# A minibinder against an AA1-like protein

The starting design is a 78-residue minibinder that lays two of its β-strands against strands of its target, an AA1-like domain-containing protein from Pleosporales.

Target sequence: MQLFYALLPLLPLVAANGRVHFNAFDHVNCQGFEETYSLNPAPVKGNFPGPRGAIQILETSAGCHLTLYTGANQSPNDGSRLRIPTDNANCFWNGNGFEKYRSFGYYCD

Starting binder sequence: MKLFLRIEYDDDDKNATVKYKLEGDDEYKSKQVPITSDGDDVTVSPFSFEPDSGRVYEFNFRLKKKKKKKYEFSFELQ

Structure prediction before any mutation:
Amino acid sequence: MQLFYALLPLLPLVAANGRVHFNAFDHVNCQGFEETYSLNPAPVKGNFPGPRGAIQILETSAGCHLTLYTGANQSPNDGSRLRIPTDNANCFWNGNGFEKYRSFGYYCD
Amino acid sequence: MKLFLRIEYDDDDKNATVKYKLEGDDEYKSKQVPITSDGDDVTVSPFSFEPDSGRVYEFNFRLKKKKKKKYEFSFELQ
């Protein structure tokens, strides 16, 4: 049980706290649902349990973004990553469909 | 701080076993978390960890049902 459960609204403005909520899919175009994440607080990084072809953002906080990486532990950091806009419920994936993502980072200003 | 998180469940059970450890710990710790089975998915009730910093991290998952009924995650927490 959280020690400060009743005081949680005292700390953060909802927009500033870096909550993230998204679905992960096995295939492009959000086909093949695998799991839903709801994480609080950010910033947070993680490894998917397996490769994921697409991500659908359900909720993010202002000033934050989700970045997907083809390697575990946010590798590689360049060229093979996808930065997802924070307020778009659209499905995001690599347009060629060959590269799947193995990790993510949720970063806030 | 790196957290290793394993969720194990059965469709016939009312709970999942959430196993967790911080990087460097020798053994996983466990706790039971209620689940709800819904079609092809299992919803895991929200659960949290309070590490030594006094900070509380909340997790909420909905998982696709799988034959092995086991998910392994790792997170880098602030």

All structures and outcomes here come from computation, not from experiment.

Binder strand 6 makes backbone hydrogen bonds with target Glu34, Thr36, Ser38 and Asn40, while strand 7 pairs with target Lys45 and Asn47. The binder's Phe59, Phe61, Phe73 and Phe75 cover a patch formed by target Tyr37, Leu39, Pro49 and Phe104. Each round mutates the best design so far, called the reference, and is compared with it.

## The aromatic patch and its borders

Problem 1. Is the F75Y variant expected to bind better or worse than the reference?

Solution. Worse; predicted binding drops. Binder Phe75 rests against target Tyr37, Leu39 and Phe104, whereas the variant cannot be placed reliably. Burying a hydroxyl is costly without a partner, and these particular surroundings may not accommodate it.

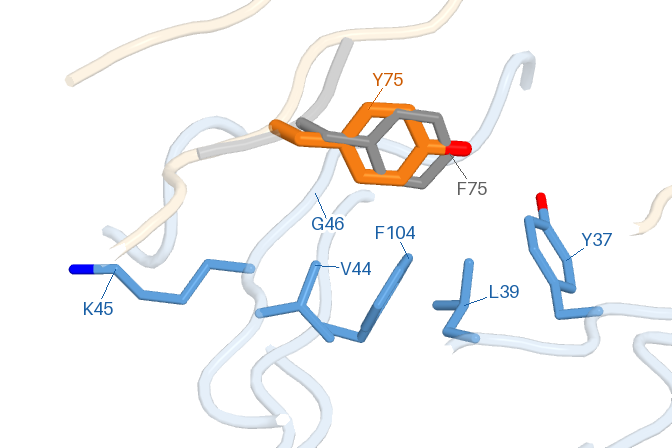
F75Y near target Tyr37, Leu39 and Phe104, with the old side chain gray, the new one orange and target residues blue. Dashes in these pictures mark polar contacts in a single prediction; the text follows the consensus of the predictions, so the two can differ.

Problem 2. Do K66Y, F73Y and L77Y together help, hurt or make no difference?

Solution. They hurt predicted binding. In the reference, binder Lys66 forms a salt bridge with target Glu34, Phe73 lies on target Tyr37 and Pro49, and Leu77 grazes target Val44. Tyrosine cannot keep the salt bridge, but the variant's position is uncertain and this round singles out no mutation.

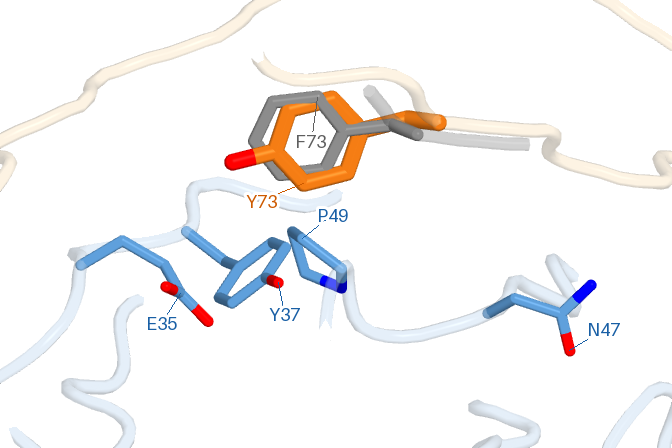
F73Y beside target Glu35, Tyr37, Asn47 and Pro49.

Problem 3. Does R62F make the binder–target association less stable?

Solution. Yes, the association is predicted to be less stable. Binder Arg62 leans on target Phe33 and pairs its backbone with target Thr36. Phenylalanine yields no dependable arrangement, suggesting that a long, flexible, polar side chain suits this spot better than a rigid ring.

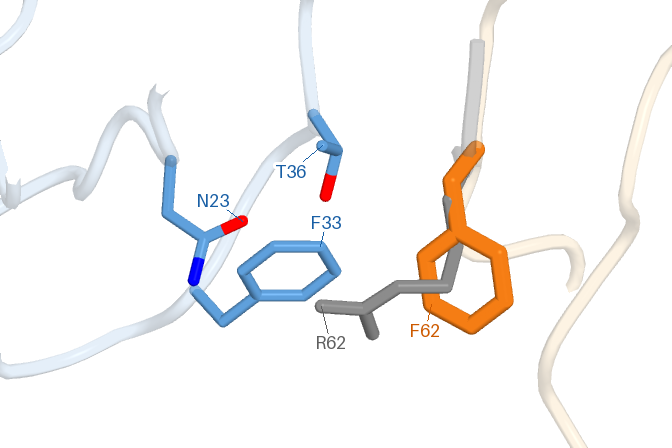
R62F beside target Asn23, Phe33 and Thr36.

Problem 4. Would a variant with E50Y, E58V and R62Y bind better or worse?

Solution. Worse, by prediction. Binder Glu50 has no lasting target contact, while Glu58 and Arg62 pair with target Asn40 and Thr36. The new contacts are unresolved. A ring at 62 may again be the trouble, although the other mutations could contribute.

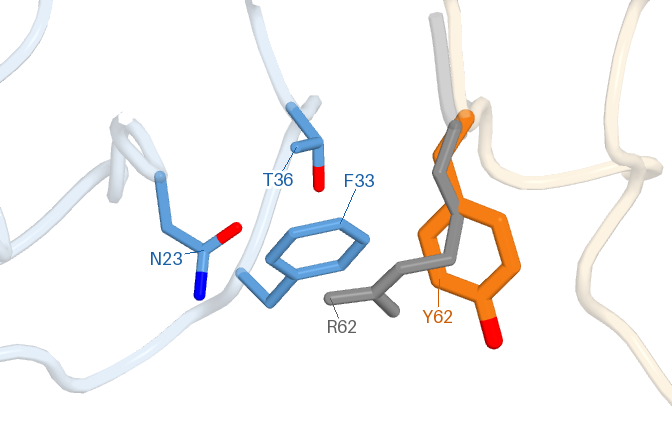
R62Y beside target Asn23, Phe33 and Thr36.

Problem 5. Rate F61Q: helpful, harmful or neutral?

Solution. Harmful to modelled binding. Binder Phe61 sits against target Tyr37, and with glutamine the binder finds no convincing placement. A flexible amide probably cannot replace the flat surface that one ring offers another.

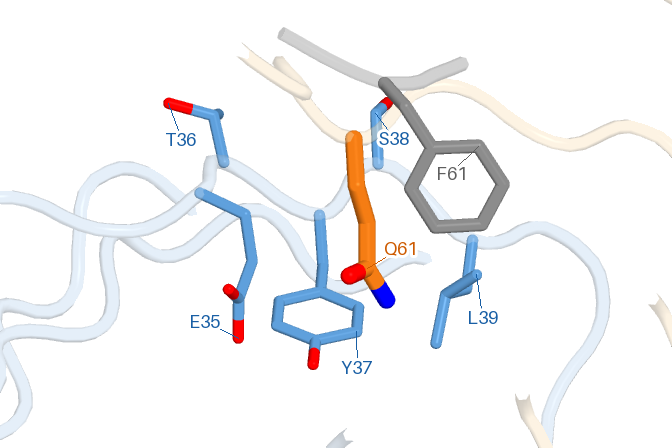
F61Q, laid onto the earlier design's pose, near target Thr36, Tyr37 and Ser38.

Problem 6. Do V56Y, E58K and F73H together destabilize the association?

Solution. Yes, computed stability falls. Binder Val56 only brushes target Asn40 and Pro41, Glu58 pairs with that asparagine, and Phe73 covers target Tyr37 and Pro49. The more polar histidine may suit that patch poorly, but the variant has no trustworthy structure and the effects cannot be separated.

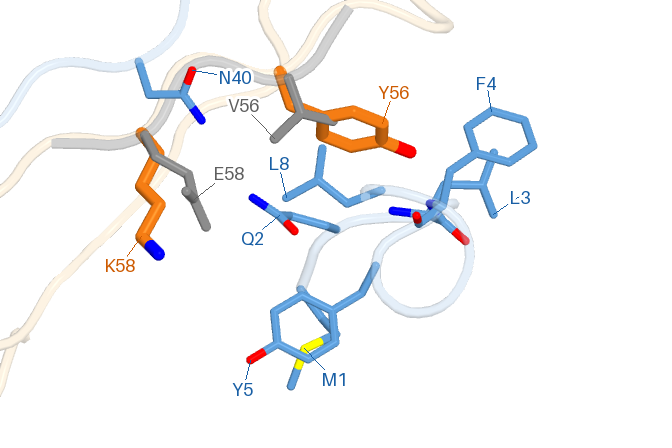
E58K and V56Y, laid onto the earlier design's pose, with target Asn40 and N-terminal residues including Gln2, Tyr5 and Leu8.

Problem 7. Does F73Y alone bind better or worse than the reference?

Solution. Worse; binding is expected to weaken. Binder Phe73 meets target Tyr37 and Pro49, while Tyr73 cannot be located with confidence. The site seems to prefer a wholly nonpolar ring. This mutation could therefore account for some of the loss in round 2.

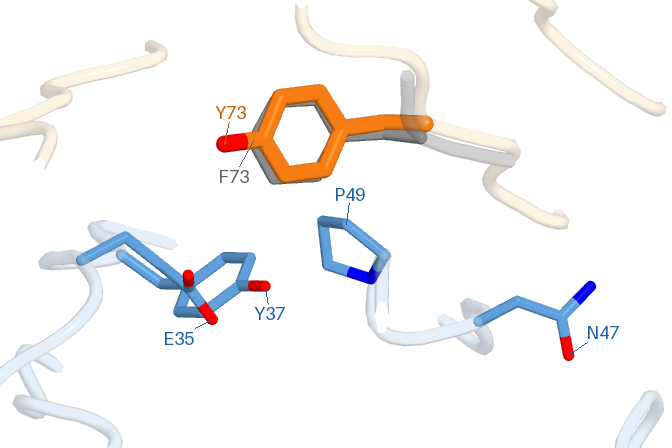
F73Y with target Glu35, Tyr37, Asn47 and Pro49.

Problem 8. Does F61Y help, hurt or change nothing?

Solution. It hurts in the prediction. Tyrosine retains the ring that binder Phe61 sets against target Tyr37, yet no clear binding arrangement emerges. A ring alone seems insufficient, perhaps because there is little room for a longer side chain.

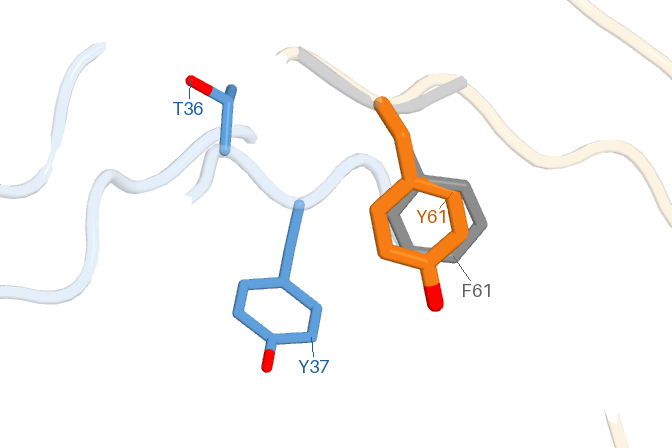
F61Y beside target Thr36 and Tyr37.

Problem 9. Is the association less stable with F75A?

Solution. Yes, it is modelled as less stable. A methyl group can hardly fill the space that binder Phe75 occupies against target Tyr37, Leu39 and Phe104. Lost packing is the likely cause, though the variant's placement is uncertain. The starting design remains the reference.

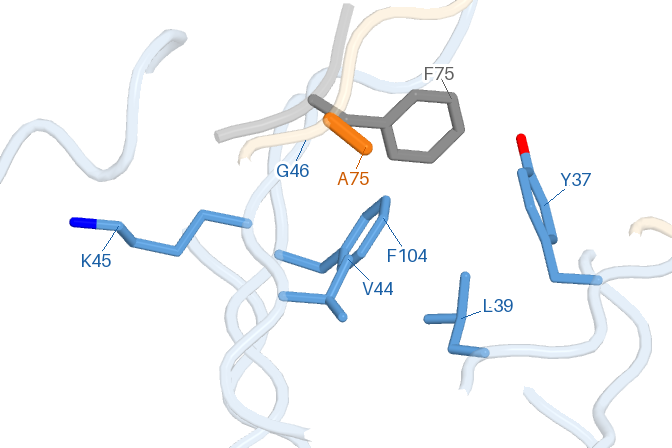
F75A near target Tyr37, Leu39 and Phe104.

## Along the paired backbones

Problem 10. Would the E76A variant bind better or worse?

Solution. Neither; predicted binding is about the same. Like Glu76, binder Ala76 pairs with the backbone of target Lys45 and rests against that residue. Elsewhere, binder Arg55 gains a contact with target Pro41. The glutamate's charge appears to add little, and the reference stays unchanged.

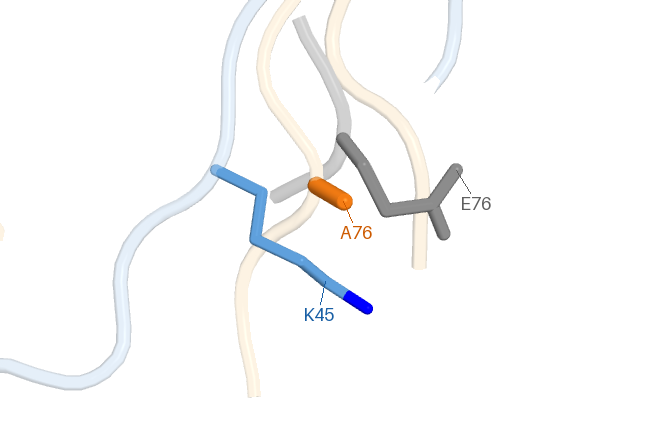
E76A beside target Lys45.

Problem 11. Rate E58T: helpful, harmful or neutral?

Solution. Helpful; predicted binding improves. Binder Glu58 and Thr58 make the same backbone hydrogen bond with target Asn40, so the contacts do not explain the gain. Threonine is β-branched and favors strands, which may steady the pairing. E58T joins the reference.

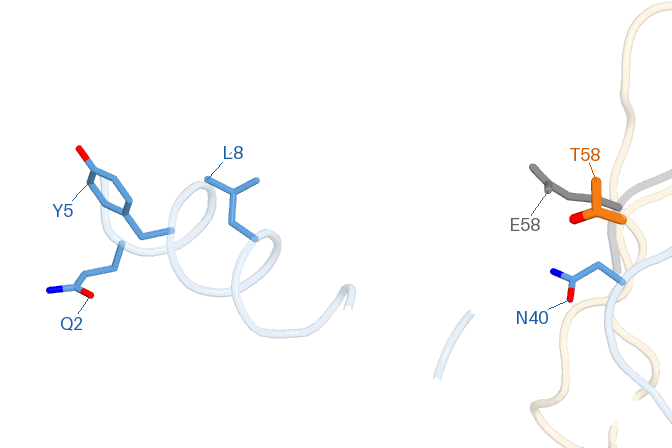
E58T with target Gln2, Tyr5, Leu8 and Asn40.

Problem 12. Do F59Q, R62T and L63M make the association less stable?

Solution. Yes, far less stable by prediction. In the reference, binder Phe59 presses on target Leu39, Arg62 pairs with target Thr36, and Leu63 skims target Phe33 through Glu35. The variant settles into no reliable position. Putting a polar amide against leucine is a plausible cost, but F59Q is not tested alone.

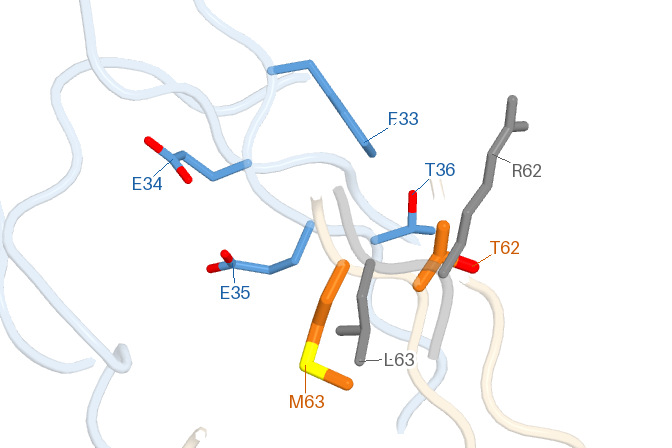
R62T and L63M beside target Phe33, Glu34, Glu35 and Thr36.

Problem 13. Does the R62N variant bind better or worse than the reference?

Solution. Worse; computed binding drops. Binder Asn62 keeps the backbone bond that Arg62 makes with target Thr36, so that contact offers no explanation. Asparagine's shorter reach or weaker preference for strands may be responsible.

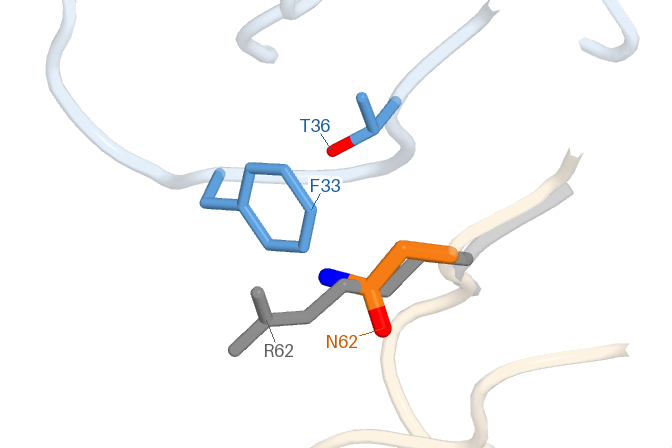
R62N beside target Phe33 and Thr36.

Problem 14. Does N60Q help, hurt or make no difference?

Solution. It helps predicted binding. Binder Gln60 preserves the backbone bond to target Ser38 but lacks the packing Asn60 has there, so no added contact accounts for the gain. Glutamine generally suits strands better than asparagine, which may matter here. N60Q is carried forward alongside E58T.

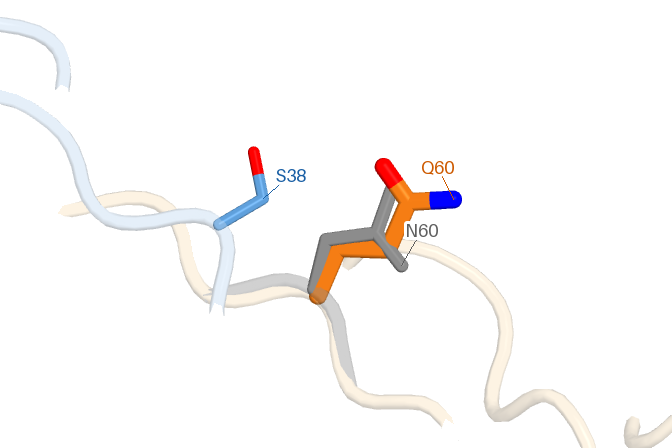
N60Q beside target Ser38.

## Around target Tyr37, Leu39 and Asn40

Problem 15. Does F75Y destabilize the association in the current reference?

Solution. Yes, predicted stability falls sharply. Binder Phe75 now lies against target Leu39 and Phe104, and tyrosine again leaves the binder's position unresolved. Thr58 and Gln60 apparently do not help the site accommodate a hydroxyl.

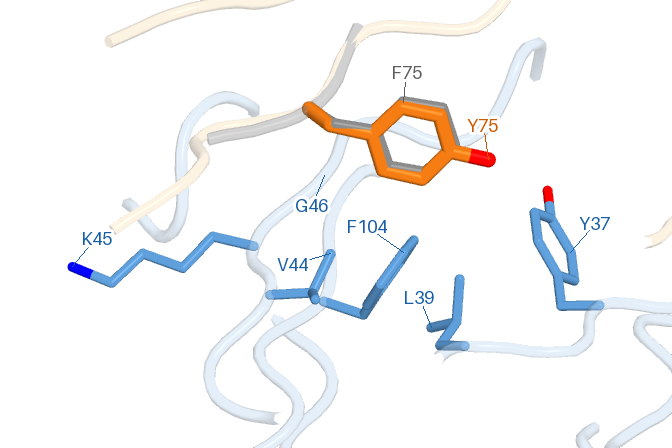
F75Y near target Tyr37, Leu39, Gly46 and Phe104.

Problem 16. Would a variant with F61H, E72D and F75Y bind better or worse?

Solution. Better; predicted binding improves, and all three mutations enter the reference. Binder His61 keeps the contact of Phe61 with target Tyr37, and Asp72, like Glu72, only grazes target Pro49. Binder Tyr75 retains the packing on target Leu39 and Phe104 and adds Gly46.

F75Y alone is strongly unfavorable in the same background, so its effect depends on one or both companions. Perhaps the smaller, more polar histidine makes the shared patch more hospitable to a hydroxyl. No single mutation can take the credit.

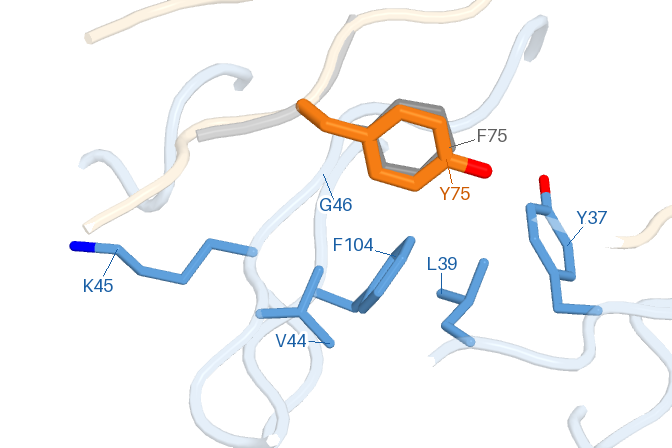
F75Y with target Tyr37, Leu39, Gly46 and Phe104.

Problem 17. Rate T58L: helpful, harmful or neutral?

Solution. Very harmful to predicted binding, so Thr58 stays. Binder Leu58 still pairs with target Asn40, but binder Arg62 loses a hydrogen bond to target Thr36, and binder Tyr71 loses its packing against target Pro49. These distant losses suggest that a larger residue without β-branching shifts how the strands sit.

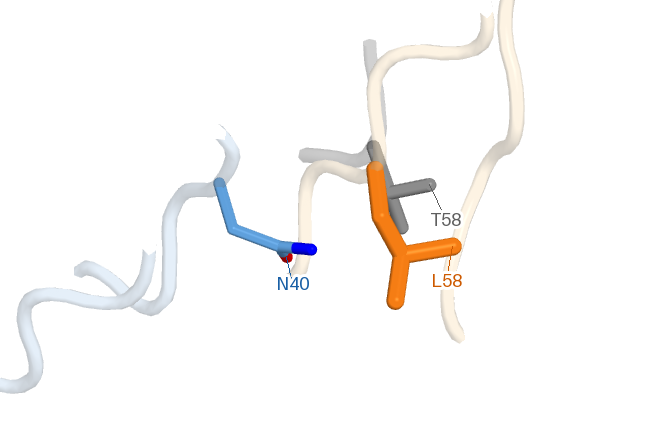
T58L beside target Asn40.

## The whole interface

The best design is the one from round 16. It carries E58T, N60Q, F61H, E72D and F75Y, and is predicted to bind far better than the starting design.

Final binder sequence: MKLFLRIEYDDDDKNATVKYKLEGDDEYKSKQVPITSDGDDVTVSPFSFEPDSGRVYTFQHRLKKKKKKKYDFSYELQ

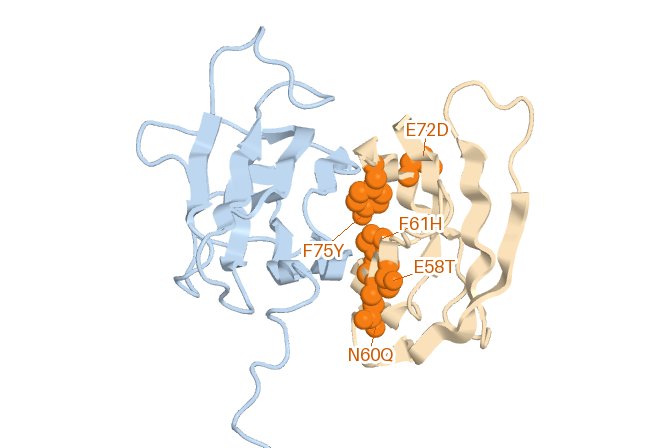
The final complex, with the target pale blue, the binder pale orange and the side chains that differ from the start as orange spheres.

The predictions favor a binder that pairs its backbone with the target through positions 58, 60, 62 and 64 on one strand and 74 and 76 on the next. Side chains matter even where those bonds persist. Threonine is favored at 58 and glutamine at 60, possibly because both suit strands. Position 62 does best with a long arginine, which in the final design meets target Phe33 and Thr36, while 76 tolerates alanine. Nearby, binder Lys66 keeps its salt bridge to target Glu34, although its value is never isolated.

They also favor rings over the target's hydrophobic patch: binder Phe59 on target Leu39, a compact ring at 61 on target Tyr37, Phe73 on target Tyr37 and Pro49, and a large ring at 75 on target Leu39 and Phe104. Binder Tyr75 is favored only in the company of His61 and Asp72, so these are best kept as a set.

The binder choices predicted to weaken binding, and so best avoided, are leucine at 58, glutamine or tyrosine at 61, phenylalanine or asparagine at 62, tyrosine at 73, and alanine or an unaccompanied tyrosine at 75.